Researcher: The target is a DUF5666 domain-containing protein from Acidobacteriota.

Target sequence: MIWQMSLLDHLRMNKEPNPSNKKPGTTLPGTVEKIIKPTDPSLPEKAQIDVEGADDLYREIRIENTLTDENGNKVGLNEGAQVDVTIEADRADTTKKK

Starting minibinder: MEKPTITIIPLGEFEIKGKKYRLLLVKVTLNGNAPVSVAVLSSDDDDDPSIADAEPGSDEEIEKAAEKIIEKILKKY

Folding the sequences together gives this model.
Amino acid sequence: MIWQMSLLDHLRMNKEPNPSNKKPGTTLPGTVEKIIKPTDPSLPEKAQIDVEGADDLYREIRIENTLTDENGNKVGLNEGAQVDVTIEADRADTTKKK
Amino acid sequence: MEKPTITIIPLGEFEIKGKKYRLLLVKVTLNGNAPVSVAVLSSDDDDDPSIADAEPGSDEEIEKAAEKIIEKILKKY
Repeated sequence: MIWQMSLLDHLRMNKEPNPSNKKPGTTLPGTVEKIIKPTDPSLPEKAQIDVEGADDLYREIRIENTLTDENGNKVGLNEGAQVDVTIEADRADTTKKK
Repeated sequence: MEKPTITIIPLGEFEIKGKKYRLLLVKVTLNGNAPVSVAVLSSDDDDDPSIADAEPGSDEEIEKAAEKIIEKILKKY
């Protein structure tokens, strides 16, 4: 209950940042390590992404393997596909460096 | 060939029954023209995050998706 109000405030703050003040972020190379198919064929498959050089939390990310290409068609990634992974930091969790 | 981009935005942390969880907003785009927004929950000892559908620009839908992921975790315990 109480966390819901706090979560909504976080979503508003993080979803639409001030355009003149972009959040710091890091882009790392990612590779589709494997494709995970559910036993229920009506459920979408997932792609497991291995993010090079990332923190343990972000090293293994699973996303729904249904993307939209430039023509509006649904496509999926293959094993070994290269992706760019951008991790945005909350400004409160960063320390300025000189 | 366009390269897919994945953007991860950490939204916060919470604790359920002694386990820490991180709420992540994950945006997956293939060419920048058709962004897809999803909510992903990750924990220290669980690498099987849940993905929920959320449309860009809808805070309520993203919150509902996050709540469904949290309810799923509560069923686990």

Modeller: All structures and binding changes discussed here are computed predictions, not laboratory measurements.

Researcher: What is the expected outcome of Glu2→Gly with Ile9→Thr in the binder?

Modeller: Binding is likely comparable, so the starting design remains our template, the best design so far. Loop position 2 has no stable contact either way. On the first strand, Thr9 hydrogen-bonds to target Glu88, where isoleucine only rested against it. The pose also shifts, and binder Pro4 leaves target Leu67.

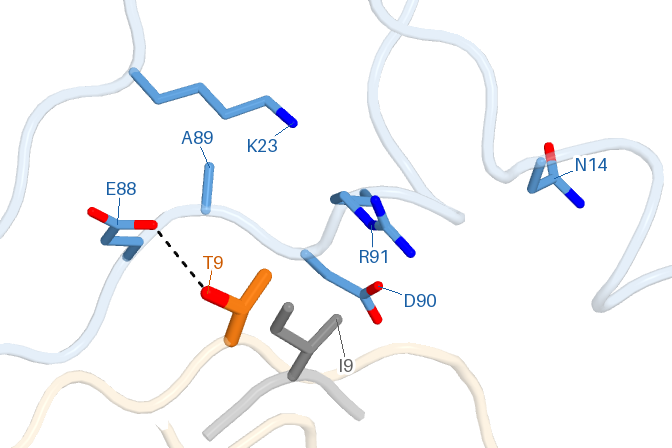
Ile9→Thr near target Glu88 and Asp90, with the old side chain gray, the new one orange and target residues blue. Only one of the repeated predictions is pictured each time, with dashes for its possible hydrogen bonds; only those that persist from model to model count as bonds in the text.

Researcher: Is Asp46→Pro an upgrade?

Modeller: It is predicted to be more of a sidegrade, and the template stays. Neither residue at this loop position holds on to the target. Binder Leu11 gains a backbone hydrogen bond to target His10, with no evident benefit.

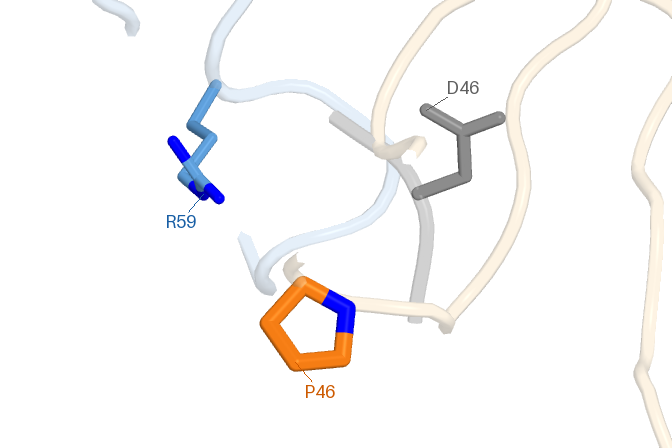
Asp46→Pro near target Arg59, with the old binder overlaid on the new pose.

Researcher: Do Leu30→Phe and Pro49→Gln leave binding unchanged?

Modeller: No, predicted binding goes up, making this the template. On the second strand, Phe30 keeps leucine's contacts with target Leu67 and Asp69 and also reaches Thr68. On the fourth, Gln49 still lies against target Arg62 and now hydrogen-bonds to its backbone. The broader ring and the new polar group could each contribute.

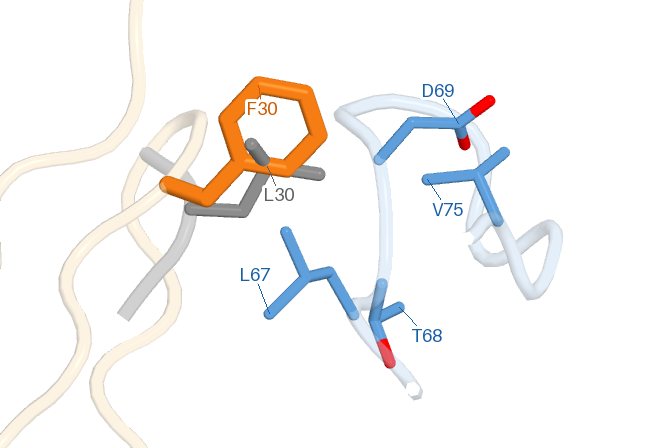
Leu30→Phe beside target Leu67, Thr68, Asp69 and Val75.

Researcher: How would you rate Ile8→Leu, Asp47→Arg and Tyr77→Gln together?

Modeller: They help in the prediction, and all are carried forward. Leu8, on the first strand, keeps isoleucine's hydrophobic partners, target Tyr58, Ile61, Val85 and Ile87, and its backbone bonds to Thr86 and Glu88. Loop residue Arg47 grazes target Asp56 and Glu60, which may suit a positive charge better than the former aspartate. Position 77 stays out of contact. No single change can claim the gain.

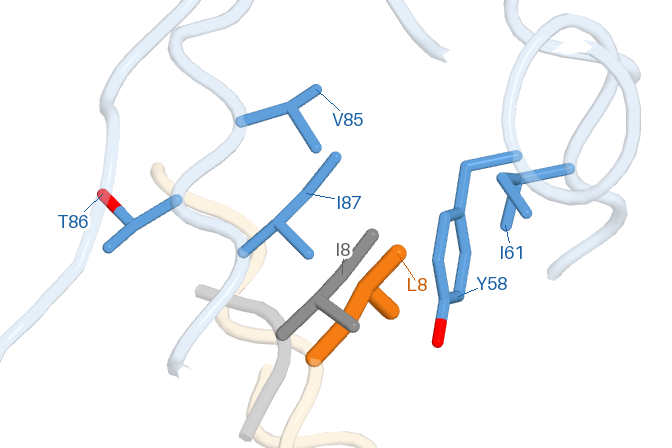
Ile8→Leu among target Tyr58, Ile61, Val85 and Ile87.

Researcher: With Leu11→Met, Arg22→Val and Phe30→Arg, would binding suffer?

Modeller: Yes, it is expected to, so we keep the template. Binder Met11 still touches target Leu11, with its backbone bond moving from target His10 to Asn14. On the second strand, Val22 keeps target Leu57 but cannot make arginine's hydrogen bond to Tyr58. Arg30 abandons target Leu67 and Thr68 for Val75. Losing that bond or the aromatic packing could explain the drop.

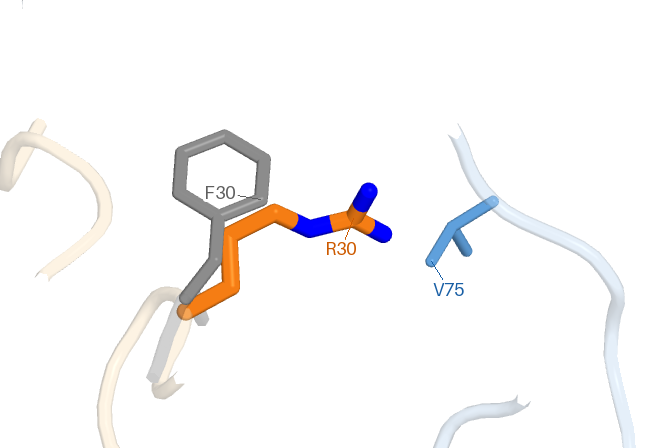
Phe30→Arg near target Val75, with the old binder overlaid on the new pose.

Researcher: What do you expect from Asn31→Leu, Ala39→Leu and Ser43→Leu?

Modeller: Binding is likely improved, and this becomes the template. Loop residue Leu31 keeps target Asp69 but lets go of Glu70. Positions 39 and 43 previously had no steady partners; now Leu39, on the third strand, brushes target Arg62, and Leu43, in a loop, meets target Leu57. Replacing serine to bury that hydrophobic side chain is a plausible contribution, though it is not isolated.

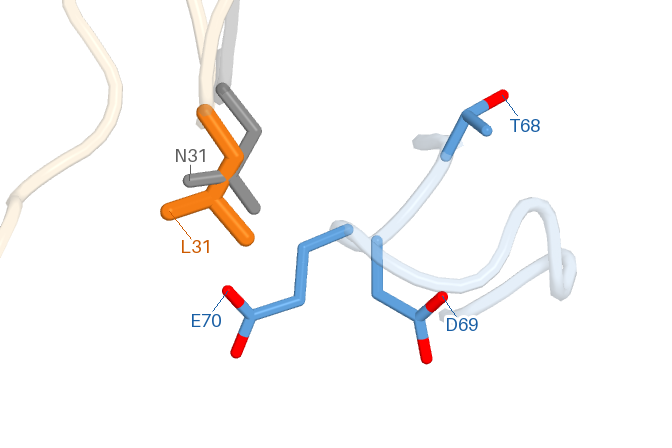
Asn31→Leu beside target Thr68, Asp69 and Glu70.

Researcher: Is Ile51→Glu an upgrade?

Modeller: No, the model suggests a sidegrade, and Ile51 stays. This fourth-strand residue keeps target Lys46 but trades packing on Ile63 for a salt bridge with Arg62. Elsewhere, binder Asp59 loses its salt bridge to target Lys15, and binder Ile6 leaves target Val85. The gains and losses may cancel.

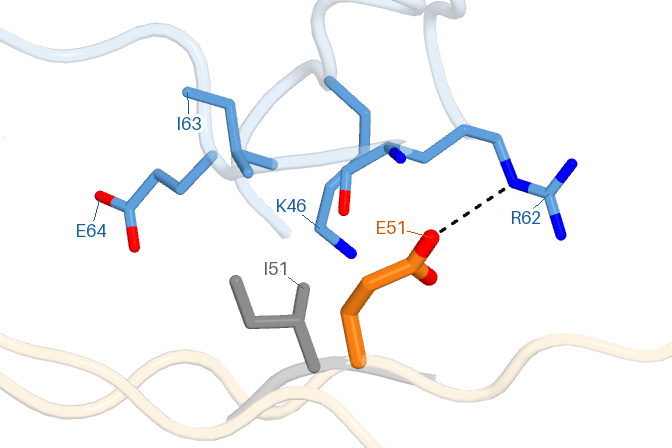
Ile51→Glu among target Lys46, Arg62, Ile63 and Glu64.

Researcher: Do Phe30→Tyr and Glu63→Tyr leave binding unchanged?

Modeller: Yes, predicted binding is about the same, so neither is kept. Tyr30 retains target Leu67 but loses Thr68, as does binder Asn33. On the binder's helix, Tyr63 adds target Arg12 to glutamate's contacts with target Leu8 and Leu11. Extra contact in one place may offset the loss in another.

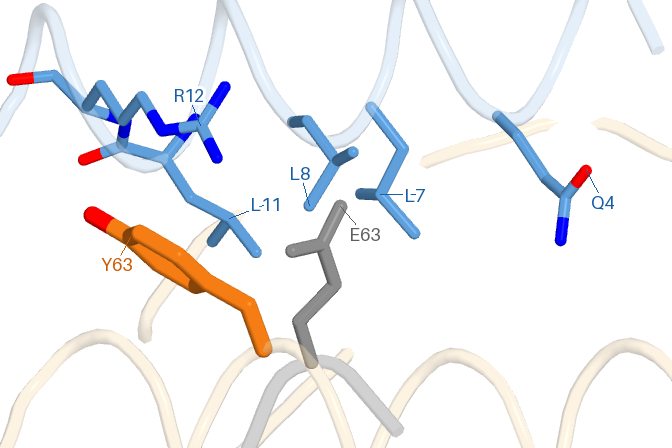
Glu63→Tyr facing target Leu8, Leu11 and Arg12.

Researcher: Does Ile6→Val help or hurt?

Modeller: It is neutral in the prediction, and the template stands. The shorter side chain keeps target Ile63 but no longer reaches Ile49, Val83 or Val85. Its backbone bonds to target Asp84 and Thr86 survive, suggesting that the pairing between strands tolerates a little less hydrophobic filling.

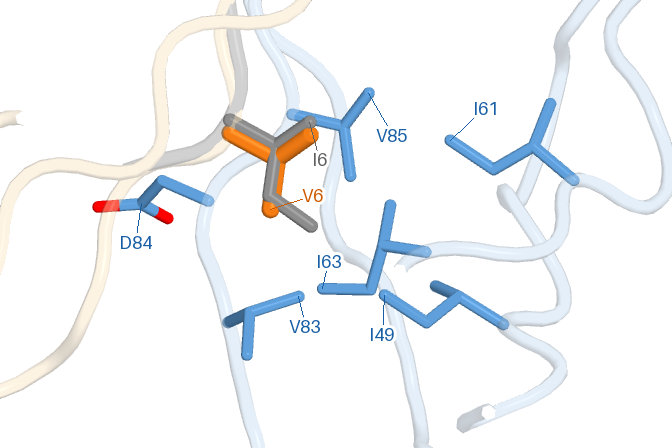
Ile6→Val among target Ile49, Ile63, Val83 and Val85.

Researcher: If Asp46→Pro were made on the present template, would binding suffer?

Modeller: No, it is predicted to improve, giving a new template. Aspartate only skimmed target Asp56, whereas proline sits against Leu57. Binder Arg47 gains a salt bridge to target Glu60, and binder Leu39 settles on target Ile61. This change was neutral earlier, so its value probably depends on neighbours acquired since, such as Arg47 and Leu43.

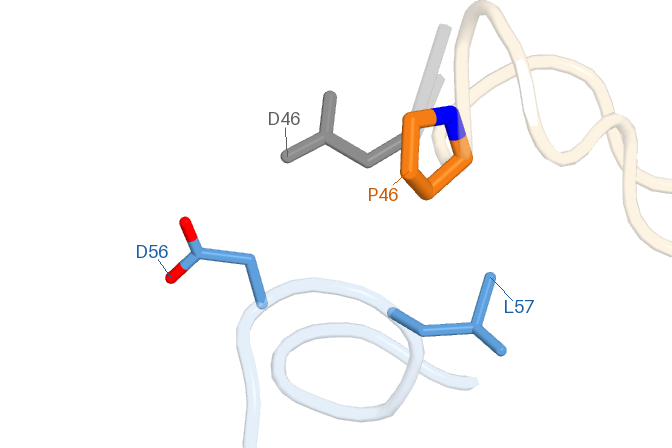
Asp46→Pro beside target Asp56 and Leu57.

Researcher: What is the outlook for Thr5→Glu, Ile6→Tyr and Leu8→Tyr?

Modeller: Binding is likely severely impaired, so the template stays. The model cannot place this variant reliably, leaving no new contacts to interpret. In the template, Thr5 lightly touches target Asp84 and Thr86, while Ile6 and Leu8 fit against hydrophobic residues and pair with the target's strand. Tyrosines may be too bulky there, and glutamate may repel target Asp84, but the effects cannot be separated.

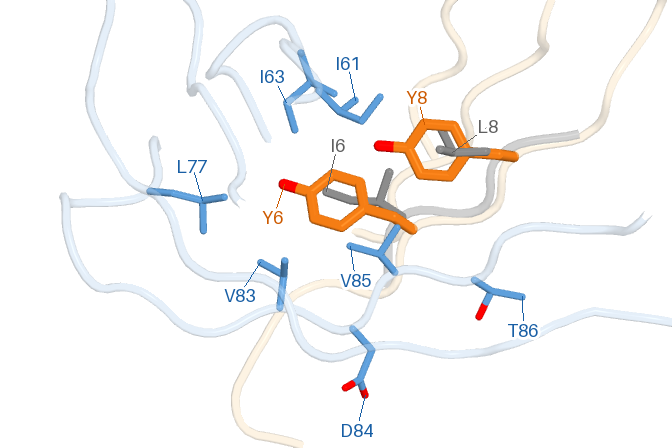
Leu8→Tyr and Ile6→Tyr overlaid on the earlier design's pose, near target Ile61, Ile63, Val83 and Val85.

Researcher: Is Arg22→Glu with Leu39→Ile an upgrade?

Modeller: No, it is a predicted downgrade, and both are dropped. Glu22 still hydrogen-bonds to target Tyr58 but loses arginine's packing on Leu57. Ile39 only grazes target Ile61 and Arg62, where leucine sat against Ile61. Looser packing at either position may be responsible, and a negative charge may suit this partly acidic region poorly.

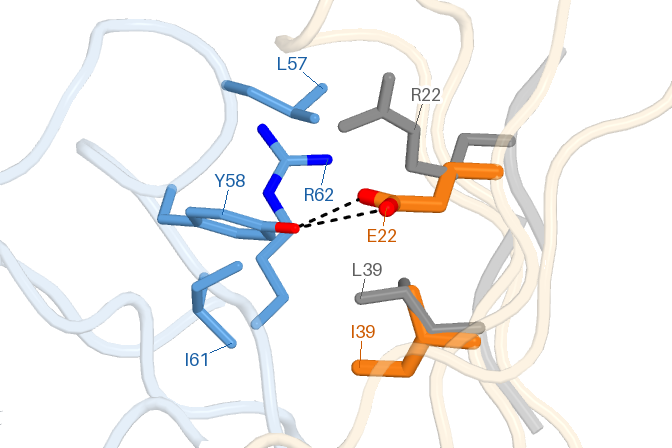
Arg22→Glu and Leu39→Ile near target Leu57, Tyr58, Ile61 and Arg62.

Researcher: Does Pro35→Arg leave binding unchanged?

Modeller: No, modelled binding rises, and Arg35 joins the template. Proline had no lasting contact from this spot on the third strand. Arginine lies along target Glu64, forms a salt bridge with it and hydrogen-bonds to the backbone of target Thr66. Binder Asn33 also gains a bond to the backbone of target Asp69. Arginine's reach and charge seem well matched to this polar surface.

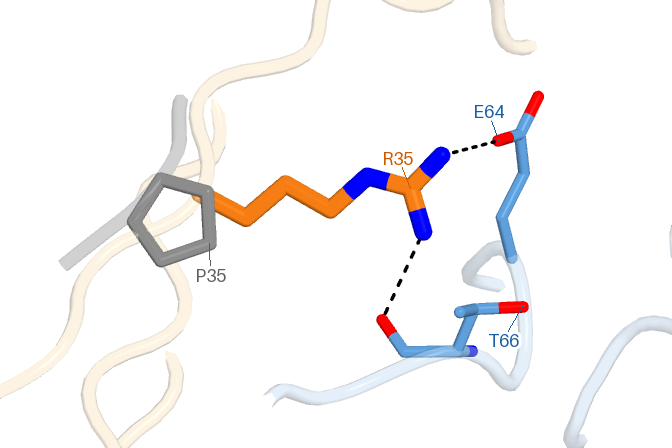
Pro35→Arg beside target Glu64 and Thr66.

Researcher: How do Ile51→Glu and Leu74→Lys rate together?

Modeller: They hurt in the prediction, so the template holds. Glu51 keeps target Ile63, loses Lys46 and hydrogen-bonds to the backbone of Glu64. Binder Arg35 also bonds to that backbone but loses its salt bridge. On the helix, Lys74 just reaches target Met1, where leucine had no steady partner. The lost bridge might matter, but so might the lysine.

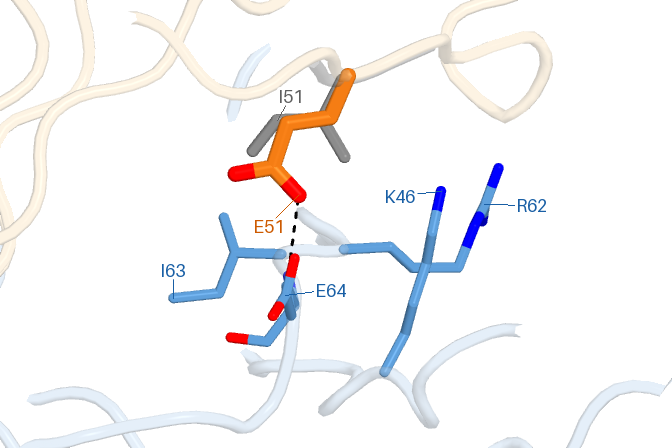
Ile51→Glu near target Lys46, Ile63 and Glu64.

Researcher: Would binding suffer with Glu2→Pro?

Modeller: No, it is expected to hold steady, and the template is unchanged. Neither residue engages the target, although neighbouring binder Lys3 picks up target Val83. Like the earlier glycine variant, this suggests a tolerant position.

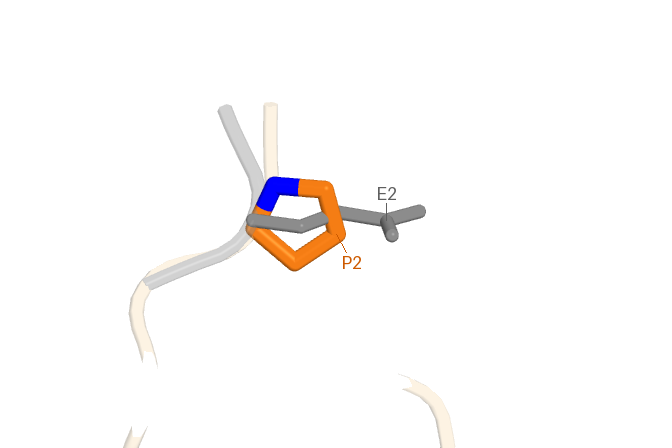
Glu2→Pro, with no target residue close enough to be drawn.

Researcher: What outcome do you expect for Leu41→Ile?

Modeller: Binding is likely comparable, so Leu41 stays. Both side chains reach target Leu57 and Tyr58 from the third strand. The patch apparently accepts either branching pattern at this position.

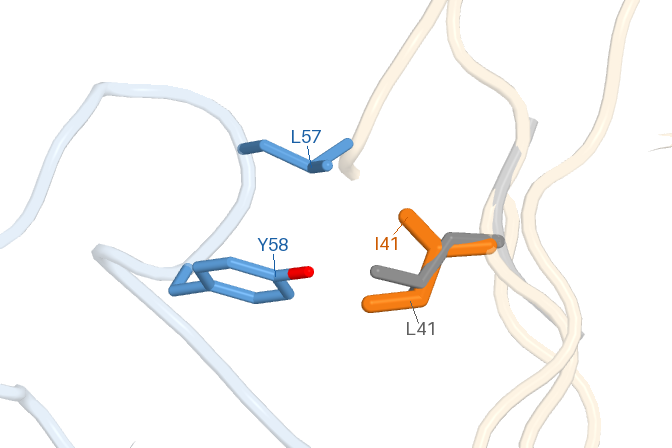
Leu41→Ile against target Leu57 and Tyr58.

Researcher: Is Leu24→Ile an upgrade?

Modeller: No, it is another predicted sidegrade and is not kept. This second-strand residue rests on target Tyr58 either way, presumably offering the ring a similar hydrophobic surface.

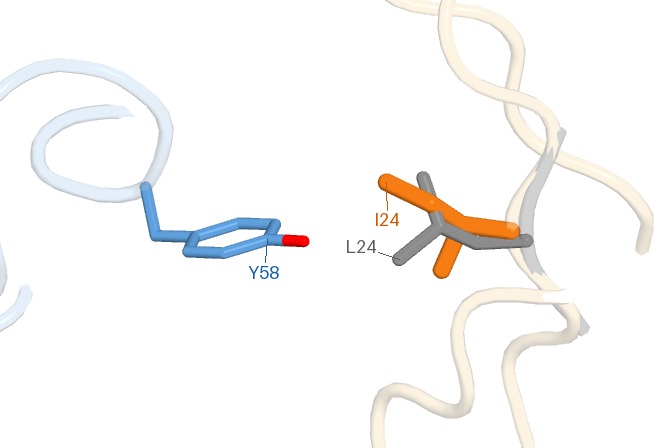
Leu24→Ile against target Tyr58.

Researcher: Do Pro4→Tyr, Arg35→Ile and Asp59→Pro leave binding unchanged?

Modeller: Yes, roughly unchanged in the model, so the template remains. Tyr4, just before the first strand, keeps target Leu67 and the backbone pairing with Asp84, swaps Val83 for Leu77, and hydrogen-bonds to the backbone of Thr68. Ile35 gives up arginine's polar contacts and touches target Leu67, which binder Phe30 leaves. On the helix, Pro59 loses the salt bridge to target Lys15. The new packing may compensate for the lost charge pairs.

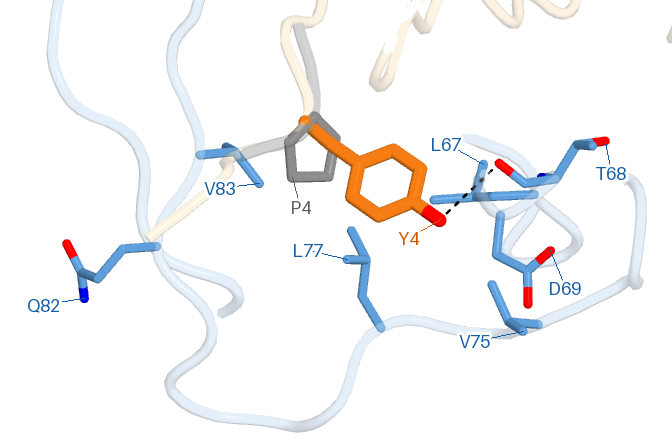
Pro4→Tyr among target Leu67, Thr68, Leu77 and Val83.

Researcher: Do Leu31→Ala, Ile51→Glu and Ala65→Gly help or hurt?

Modeller: They are predicted to be neutral, and none is carried forward. Ala31 touches target Asp69 and Glu70, as leucine does in this template, and helix position 65 has no steady contact either way. Glu51 again exchanges target Lys46 for a bond to the backbone of Glu64, and binder Arg35 again loses its salt bridge. That loss alone therefore seems not to explain the earlier drop with Lys74, which the contacts leave unresolved.

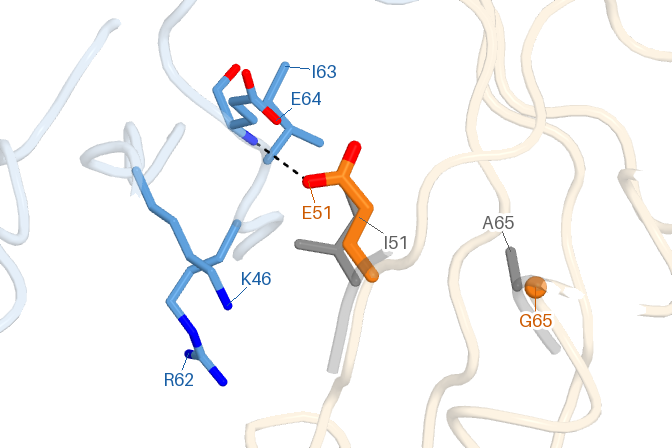
Ile51→Glu and Ala65→Gly, with target Lys46, Arg62, Ile63 and Glu64 shown.

Researcher: Which design comes out best overall?

Modeller: The template that gained Pro35→Arg. It also carries Ile8→Leu, Leu30→Phe, Asn31→Leu, Ala39→Leu, Ser43→Leu, Asp46→Pro, Asp47→Arg, Pro49→Gln and Tyr77→Gln. It is predicted to bind far better than the starting design, with a confidently modelled interface.

Final sequence: MEKPTITLIPLGEFEIKGKKYRLLLVKVTFLGNARVSVLVLSLDDPRDQSIADAEPGSDEEIEKAAEKIIEKILKKQ

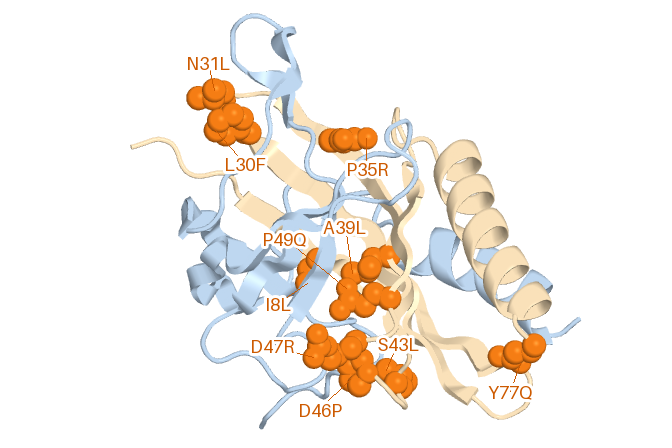
The final complex, with the target pale blue, the binder pale orange and side chains that differ from the start as orange spheres.

Researcher: What does this target want from a binder?

Modeller: The predictions favor a strand pairing, in which binder positions 4, 6 and 8 make backbone hydrogen bonds to target Asp84, Thr86 and Glu88. Aliphatic side chains suit positions 6 and 8, facing target Ile61, Ile63, Val85 and Ile87.

They also favor hydrophobic cover over target Leu57 and Tyr58, supplied by binder Leu24, Leu41, Leu43 and Pro46, with Arg22 both packing and hydrogen-bonding there. Leucine and isoleucine do equally well at 24 and 41, and an aromatic residue at 30 suits target Leu67.

Along the target's more polar stretch, the favored side chains are long hydrogen-bond donors: binder Arg35 for target Glu64, binder Arg47 for target Glu60, and binder Gln49 for the nearby backbone. A new salt bridge does not guarantee a gain, as glutamate at 51 shows.

Above all, the predictions argue against combining tyrosines at 6 and 8 with glutamate at 5. They also discourage replacing Arg22 or putting arginine at 30, though those changes appear only alongside others.